A tryptophan sits on a helix beside the last strand of the target, small ribosomal subunit protein cS23 from Euglena myxocylindracea. A 92-residue minibinder pairs its first strand with that target strand and lays its first helix across the neighbouring sheet.

Target sequence: MQKFVWKVVCLENKIAICLDQQLADKTSPVTEYFFWPQSDAWDELNKLLESKPWITLSNRIFVLNILTDLINYWDEKKSFDQSDWPLLKEKFPDVVFIYIK

Starting binder: GKVKIYIFYEEDDEVDEAEADVDSLSEEAEKNIIDLLQALRLVELSELSRKQRQKIVKVLAEAAEKLVKEGKEVKEAQKIFLEKAKEVIKNN

A model of the two together, with the target as the first chain:
């Protein structure tokens, strides 16, 4: 069973987002880093994932729904504040957050 | 000032944290650090103990500091990071 992991790099006024694929004990990059809100990361990632023949429609919808939730959270709060970690851990349990501040 | 690198991981109640001595991040430095983070994607964090992850974050912060402050090339910083990360995994 394939597992996909979003990695979110939290910068001062933007985030960088990429998707990795985990298979057994190995993790492989699926996408490059995309920036939000400077670019339309959702549309770019949707097109990129659609172009990869080994990613099923079901998997693409699943990972894009998580991305939508990440973007909506960021758009409302304008940050992924580390002081909110208990909430972030509960809402985004399979997301790795990296902060550079 | 200093730039801090934090990694929040799903199974930890605590944050894995390390500090890099970098005054501020220019747009070019941000890009270089993002490029360095491409190497972190090759490290399977879920297979590591918390102590191993803490050491990995420290090694990453050191590599980021060299990349930004000493002008080391991104590919060289990635290579050094991965070599040290392999030692952390192997020794623990």
């Amino acid at each position: 069973m394939q597992k996909f992991v979003w990695k979110v790099v939290c910068l001062e006024n933007k985030i960088a987002i990429c998707l990795d694929q985990q298979l057994a004990d190995k993790t492989s990059p699926v996408t490059e880093y995309f920036f939000w809100p400077q670019s339309d990361a959702w549309d770019e990632l949707n097109k990129l994932l659609e172009s990869k023949p080994w990613i099923t429609l079901s998997n693409r919808i699943f990972v894009l729904n998580i991305l939508t939730d990440l973007i909506n959270y960021w758009d409302e709060k304008k940050s992924f504040d580390q002081s909110d970690w208990p909430l972030l851990k509960e809402k985004f349990p399979d997301v790795v957050f990296i902060y550079i501040k | 000032g200093k730039v801090k690198i934090y990694i929040f991981y799903e199974e930890d109640d605590e944050v894995d944290e390390a500090e890099a001595d970098v005054d501020s991040l220019s747009e070019e430095a941000e890009k270089n650090i993002i490029d360095l983070l491409q190497a972190l994607r090759l490290v399977e964090l879920s297979e590591l103990s918390r102590k191993q992850r803490q050491k990995i974050v420290k090694v990453l912060a050191e590599a980021a500091e060299k990349l930004v402050k000493e002008g080391k090339e991104v590919k060289e910083a990635q290579k050094i990071f991965l070599e040290k990360a392999k030692e952390v995994i192997k020794n623990n």

The structures and outcomes here are a model's predictions, plausible but untested by experiment. All mutations are on the binder, and each round builds on the best design so far, the working design.

## Round 1: Positions 8 and 40

With Phe8 to Met and Leu40 to Trp, predicted recognition of the target is poorer than at the start. Met8 keeps the target's Trp85 and Phe97 but trades Gln82 and Tyr99 for Lys89. Trp40 rests on target Lys7 and Ile98, which leucine only grazed. Either the lost ring or the added bulk could be responsible.

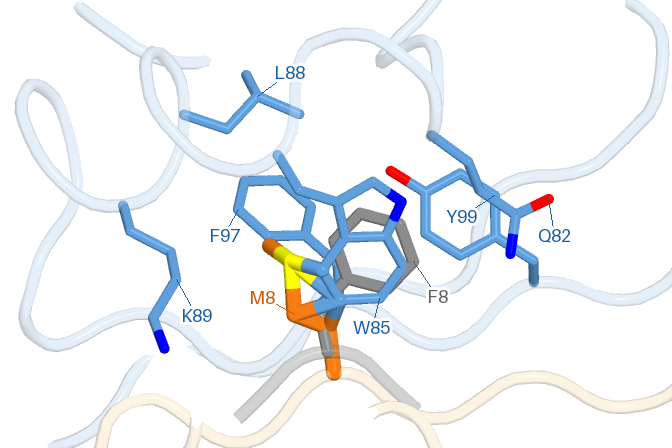
Phe8 to Met, with the old side chain gray, the new one orange, and target residues including Trp85 and Phe97 blue. Throughout, dashed lines are the polar contacts of just the one model drawn; the discussion ignores those that don't recur across predictions.

## Round 2: Positions 3, 37 and 41

Together, Val3 to Asp, Leu37 to Trp and Arg41 to Gln push predicted binding sharply downward. No reliable pose emerges. Arg41 had bridged to the target's Asp20 and hydrogen-bonded to its backbone at Leu19 and Thr31, a network that a shorter, neutral glutamine is unlikely to sustain. Trp37 may also crowd target Val9, where leucine fitted.

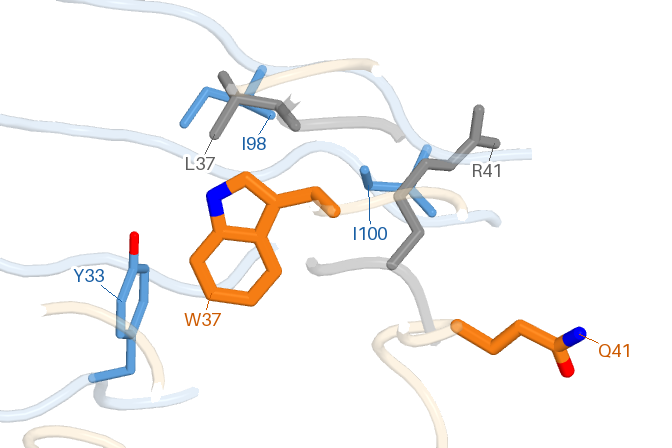
Arg41 to Gln and Leu37 to Trp near target Tyr33, Ile98 and Ile100, with the old binder overlaid on the new pose.

## Round 3: Positions 9 and 40

The binder takes Tyr9 to Val and Leu40 to Met; modelled affinity falls far below the working design's. Tyr9 had covered target Val96, which valine may be too short to reach, but the new pose is too uncertain to assign blame.

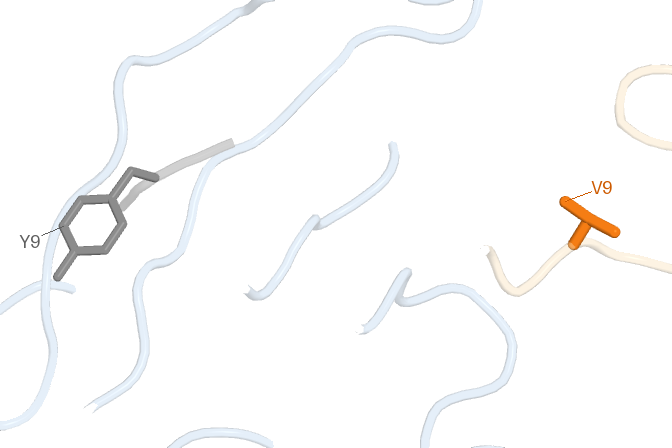
Tyr9 to Val, with the old binder overlaid on the new pose and no target residue close enough to draw.

## Round 4: Positions 11 and 34

For Glu11 to Lys with Ile34 to Val, the computed result is a gain in binding. The smaller Val34 keeps the target's Tyr33 and exchanges Val9 for Ala16 and Phe35, perhaps a better hydrophobic fit. Position 11 has no lasting contact before or after, while binder Glu27 gains a salt bridge to target Lys14. Both mutations are carried forward.

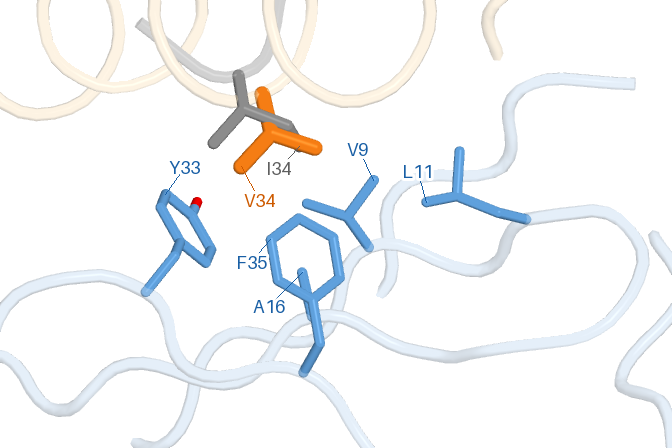
Ile34 to Val among target Val9, Ala16, Tyr33 and Phe35.

## Round 5: Positions 4, 74 and 78

With Lys4 to Glu, Val74 to Pro and Gln78 to Tyr, predicted recognition is far poorer. Position 4 keeps its backbone bond to target Lys101, and the other two stay off the interface. Yet binder Phe8 and Arg41 lose hydrogen bonds to target Phe97 and Leu19, respectively. The mutated residues' own contacts do not explain this.

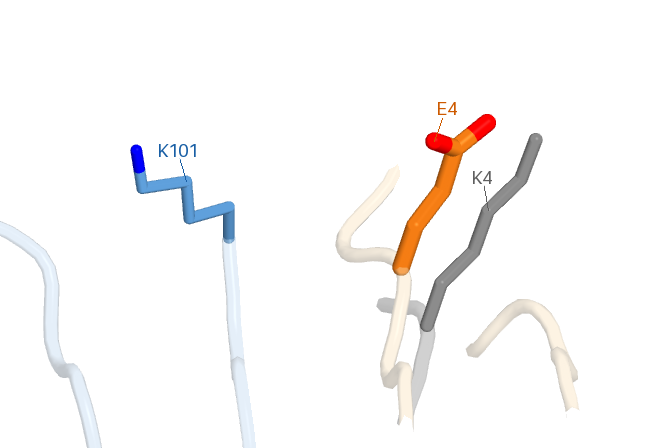
Lys4 to Glu beside target Lys101.

## Round 6: Positions 10, 12, 13 and 30

Glu10 to Gly, Asp12 to Leu, Asp13 to Gly and Glu30 to Gln push predicted binding upward. Glu10 had sat near target Asp94, and Glu30 near target Glu12, so repulsion is probably relieved, although salt bridges to target Lys89 and Lys14 also go. Binder Gly10 and Lys11 now extend the backbone pairing to target Val95 and Pro93. All four mutations join the working design.

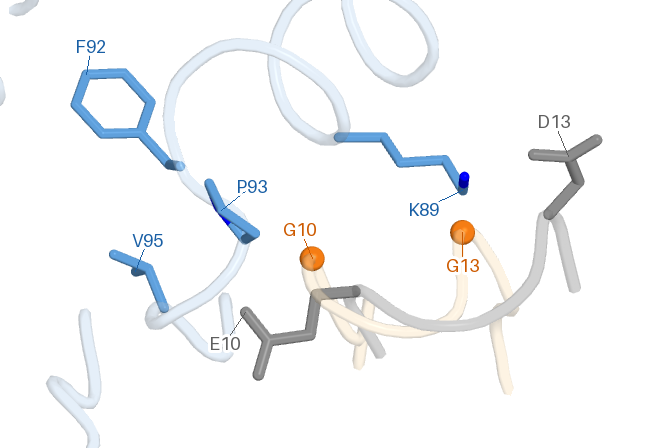
Glu10 to Gly and Asp13 to Gly near target Lys89, Pro93 and Val95, with the old binder overlaid on the new pose.

## Round 7: Positions 6, 12 and 13

The binder takes Tyr6 to Leu, Leu12 to Tyr and Gly13 to Gln; expected affinity decreases. Leu6 holds the target's Tyr99 but loses its Lys101, and Tyr12 finds no steady partner. Gln13 gains a hydrogen bond to target Lys89, but binder Gly10 loses its bond to target Val95, possibly a poor exchange.

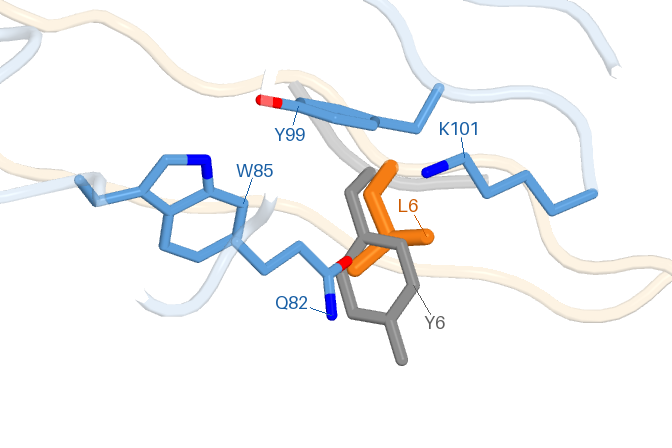
Tyr6 to Leu near target Trp85, Tyr99 and Lys101.

## Round 8: Positions 10, 30, 42 and 44

For Gly10 to Pro, Gln30 to Glu, Leu42 to Glu and Glu44 to Pro, computed binding is roughly at parity with the working design, which stays. Lacking an amide hydrogen, Pro10 gives up the backbone bond but nestles against target Phe92, Pro93 and Phe97. That may offset Glu30's return beside target Glu12 and the loss of Leu42's contact with target Pro29.

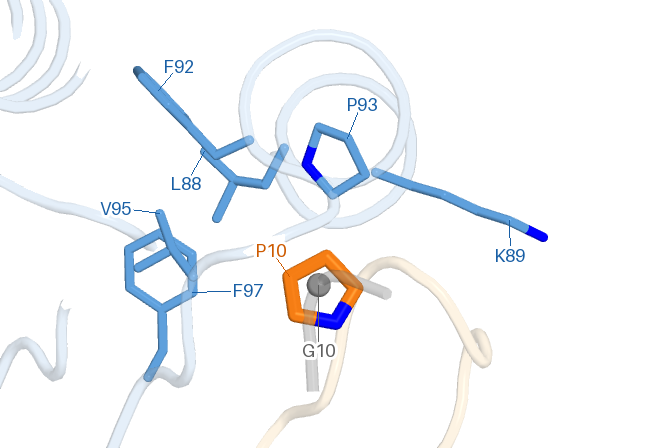
Gly10 to Pro among target Phe92, Pro93, Val95 and Phe97.

## Round 9: Positions 3, 8 and 44

With Val3 to Ile, Phe8 to Leu and Glu44 to Pro, predicted recognition is poorer. Ile3 loses target Ile100, and Pro44 drops hydrogen bonds to target Gln22 and Thr27. Leu8 retains phenylalanine's partners, though it may fit the target's aromatic Trp85 and Phe97 less well than a ring does.

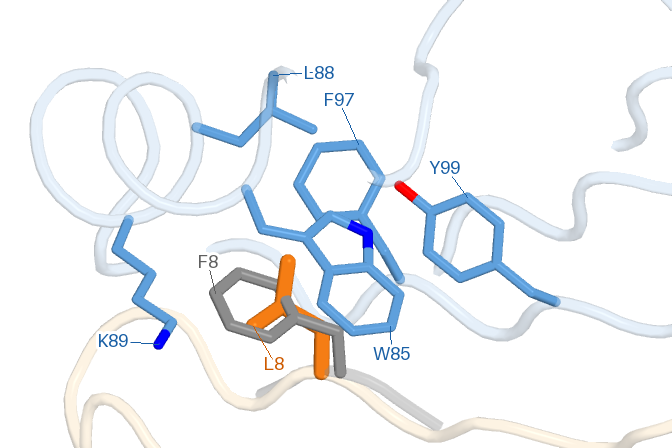
Phe8 to Leu near target Trp85, Leu88 and Phe97.

## Round 10: Positions 9, 10 and 30

Tyr9 to Met, Gly10 to Glu and Gln30 to Tyr drive modelled binding steeply downward. The binder cannot be placed with confidence. Plausible causes include removing the ring from target Val96, returning an acid near target Asp94, and adding bulk against target Leu11.

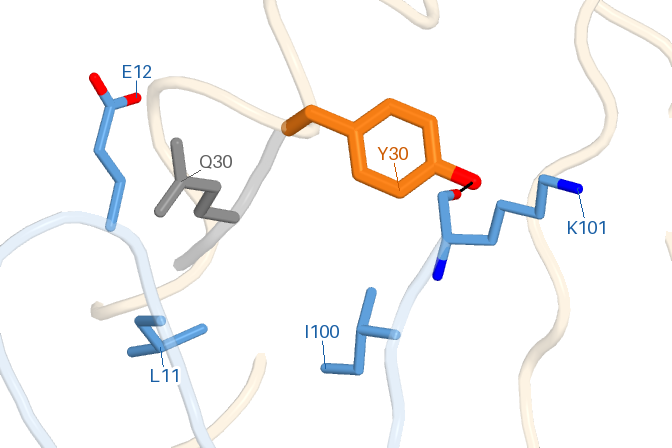
Gln30 to Tyr with target Leu11, Glu12, Ile100 and Lys101.

## Round 11: Positions 6, 12, 15 and 33

The binder takes Tyr6 to Phe, Leu12 to Gln, Val15 to Trp and Ile33 to Tyr; predicted affinity is greatly decreased. Val15 had leaned on target Trp85, and Ile33 on target Ile100. Large rings may overfill those spaces, though there is no dependable pose to check.

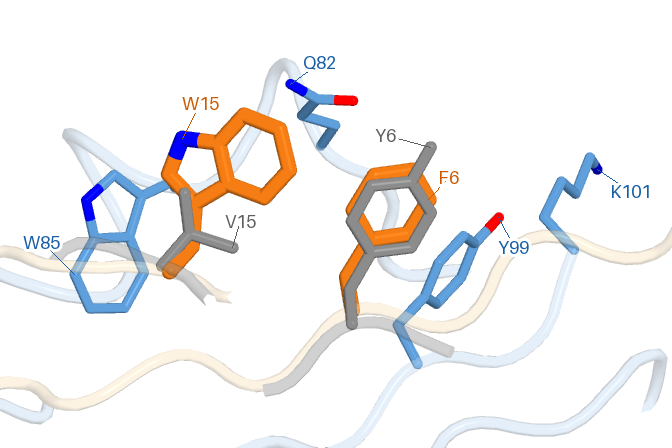
Tyr6 to Phe and Val15 to Trp near target Gln82, Trp85 and Tyr99.

## Round 12: Positions 3 and 46

For Val3 to Ile with Ser46 to Leu, computed binding comes out about level, and neither is kept. Ile3 meets only target Lys101, where valine also reached Ile100. Leu46 merely brushes target Val5 and Gln22, so it probably buries little surface.

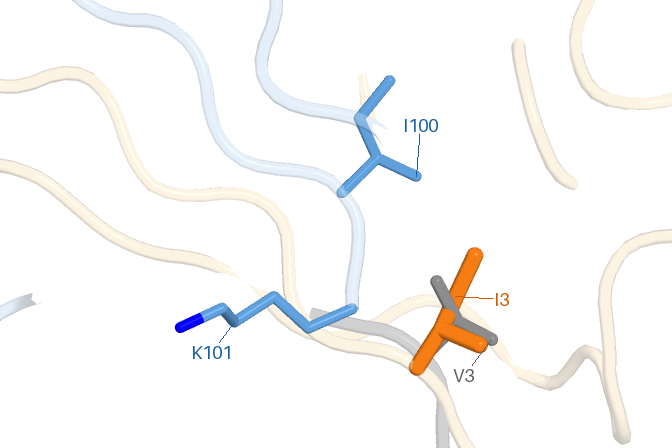
Val3 to Ile beside target Ile100 and Lys101.

## Round 13: Positions 3 and 32

With Val3 to Ile and Asn32 to Arg, predicted recognition about equals that of the working design, which stands. Ile3 again leaves target Ile100, but binder Ile5 takes up that contact, perhaps compensating. Neither side chain at position 32 engages the target steadily.

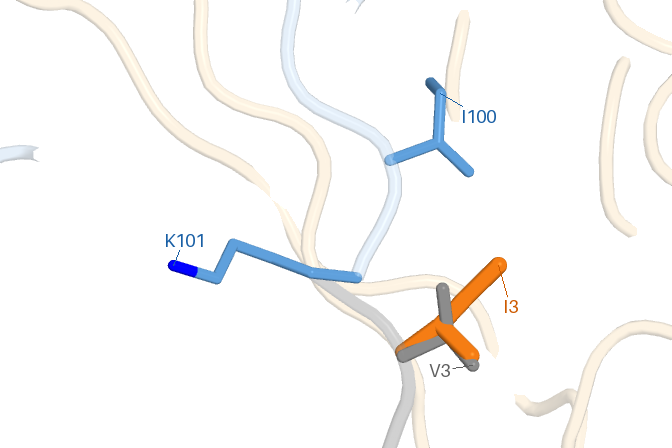
Val3 to Ile with target Ile100 and Lys101.

## Round 14: Positions 3, 44 and 64

Val3 to Ile, Glu44 to Pro and Ala64 to Ile move predicted binding upward, and all three are kept. Ile3 and Pro44 shed contacts as in round 9, while Ile64 just reaches target Ile100 and binder Leu37 gains target Tyr33. This variant differs from round 9 only in having Phe8 and Ile64, so one or both presumably explain why it fares better.

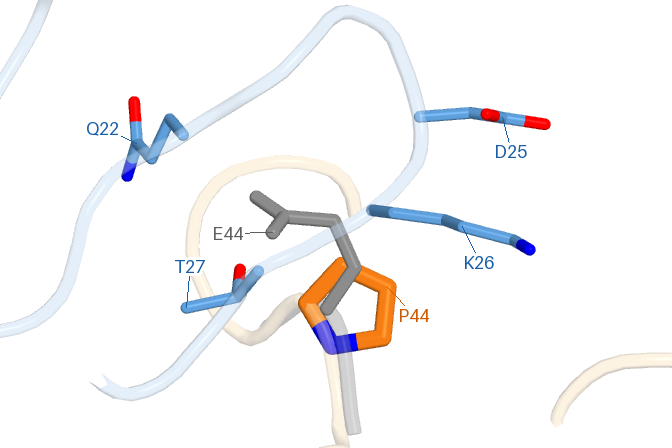
Glu44 to Pro near target Gln22, Asp25 and Thr27.

## Round 15: Positions 8, 10, 29 and 46

The binder takes Phe8 to Tyr, Gly10 to Pro, Ala29 to Asp and Ser46 to Leu; modelled affinity roughly matches the working design's, so none is kept. Tyr8 preserves the ring and hydrogen-bonds to the backbone of target Trp85. Pro10 and Leu46 each trade a hydrogen bond for packing, including on target Phe92 and Val96 respectively, and Asp29 stays clear. The exchanges may simply cancel.

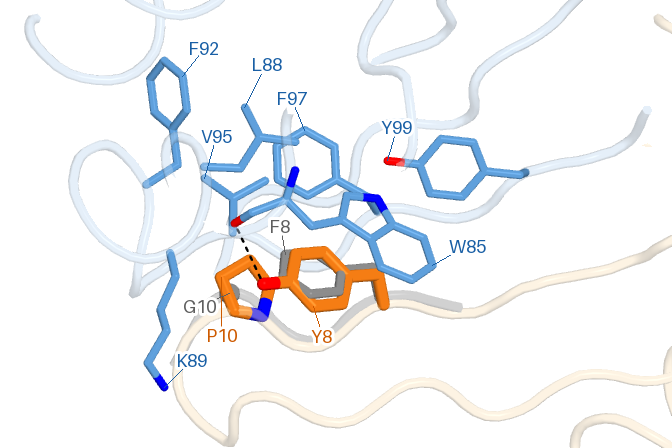
Phe8 to Tyr and Gly10 to Pro near target Trp85, Phe92 and Phe97.

## What the target wants

The best design comes from round 14 and is predicted to bind far better than the start.

Final binder: GKIKIYIFYGKLGEVDEAEADVDSLSEEAQKNIVDLLQALRLVPLSELSRKQRQKIVKVLAEAIEKLVKEGKEVKEAQKIFLEKAKEVIKNN

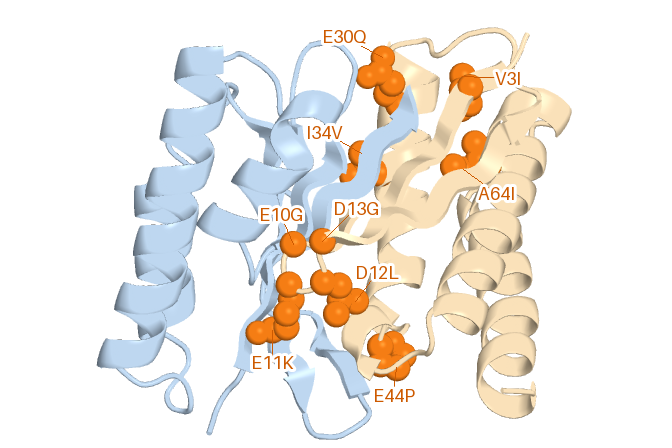
The final complex, with the target pale blue, the binder pale orange and side chains that differ from the start as orange spheres.

The predictions favor backbone pairing from binder positions 4 to 11 along the target's Lys101 to Pro93. On the binder, they favor rings at 6, 8 and 9, with glycine or proline at 10. In the first helix they favor aliphatic residues at 33, 34 and 37, and arginine at 41 to meet target Asp20.

Mutations always came in groups, so the cautions are inferences: avoid an acid at binder position 10, bulky rings at 15, 33 and 37, and giving up Arg41 or the first strand's aromatics.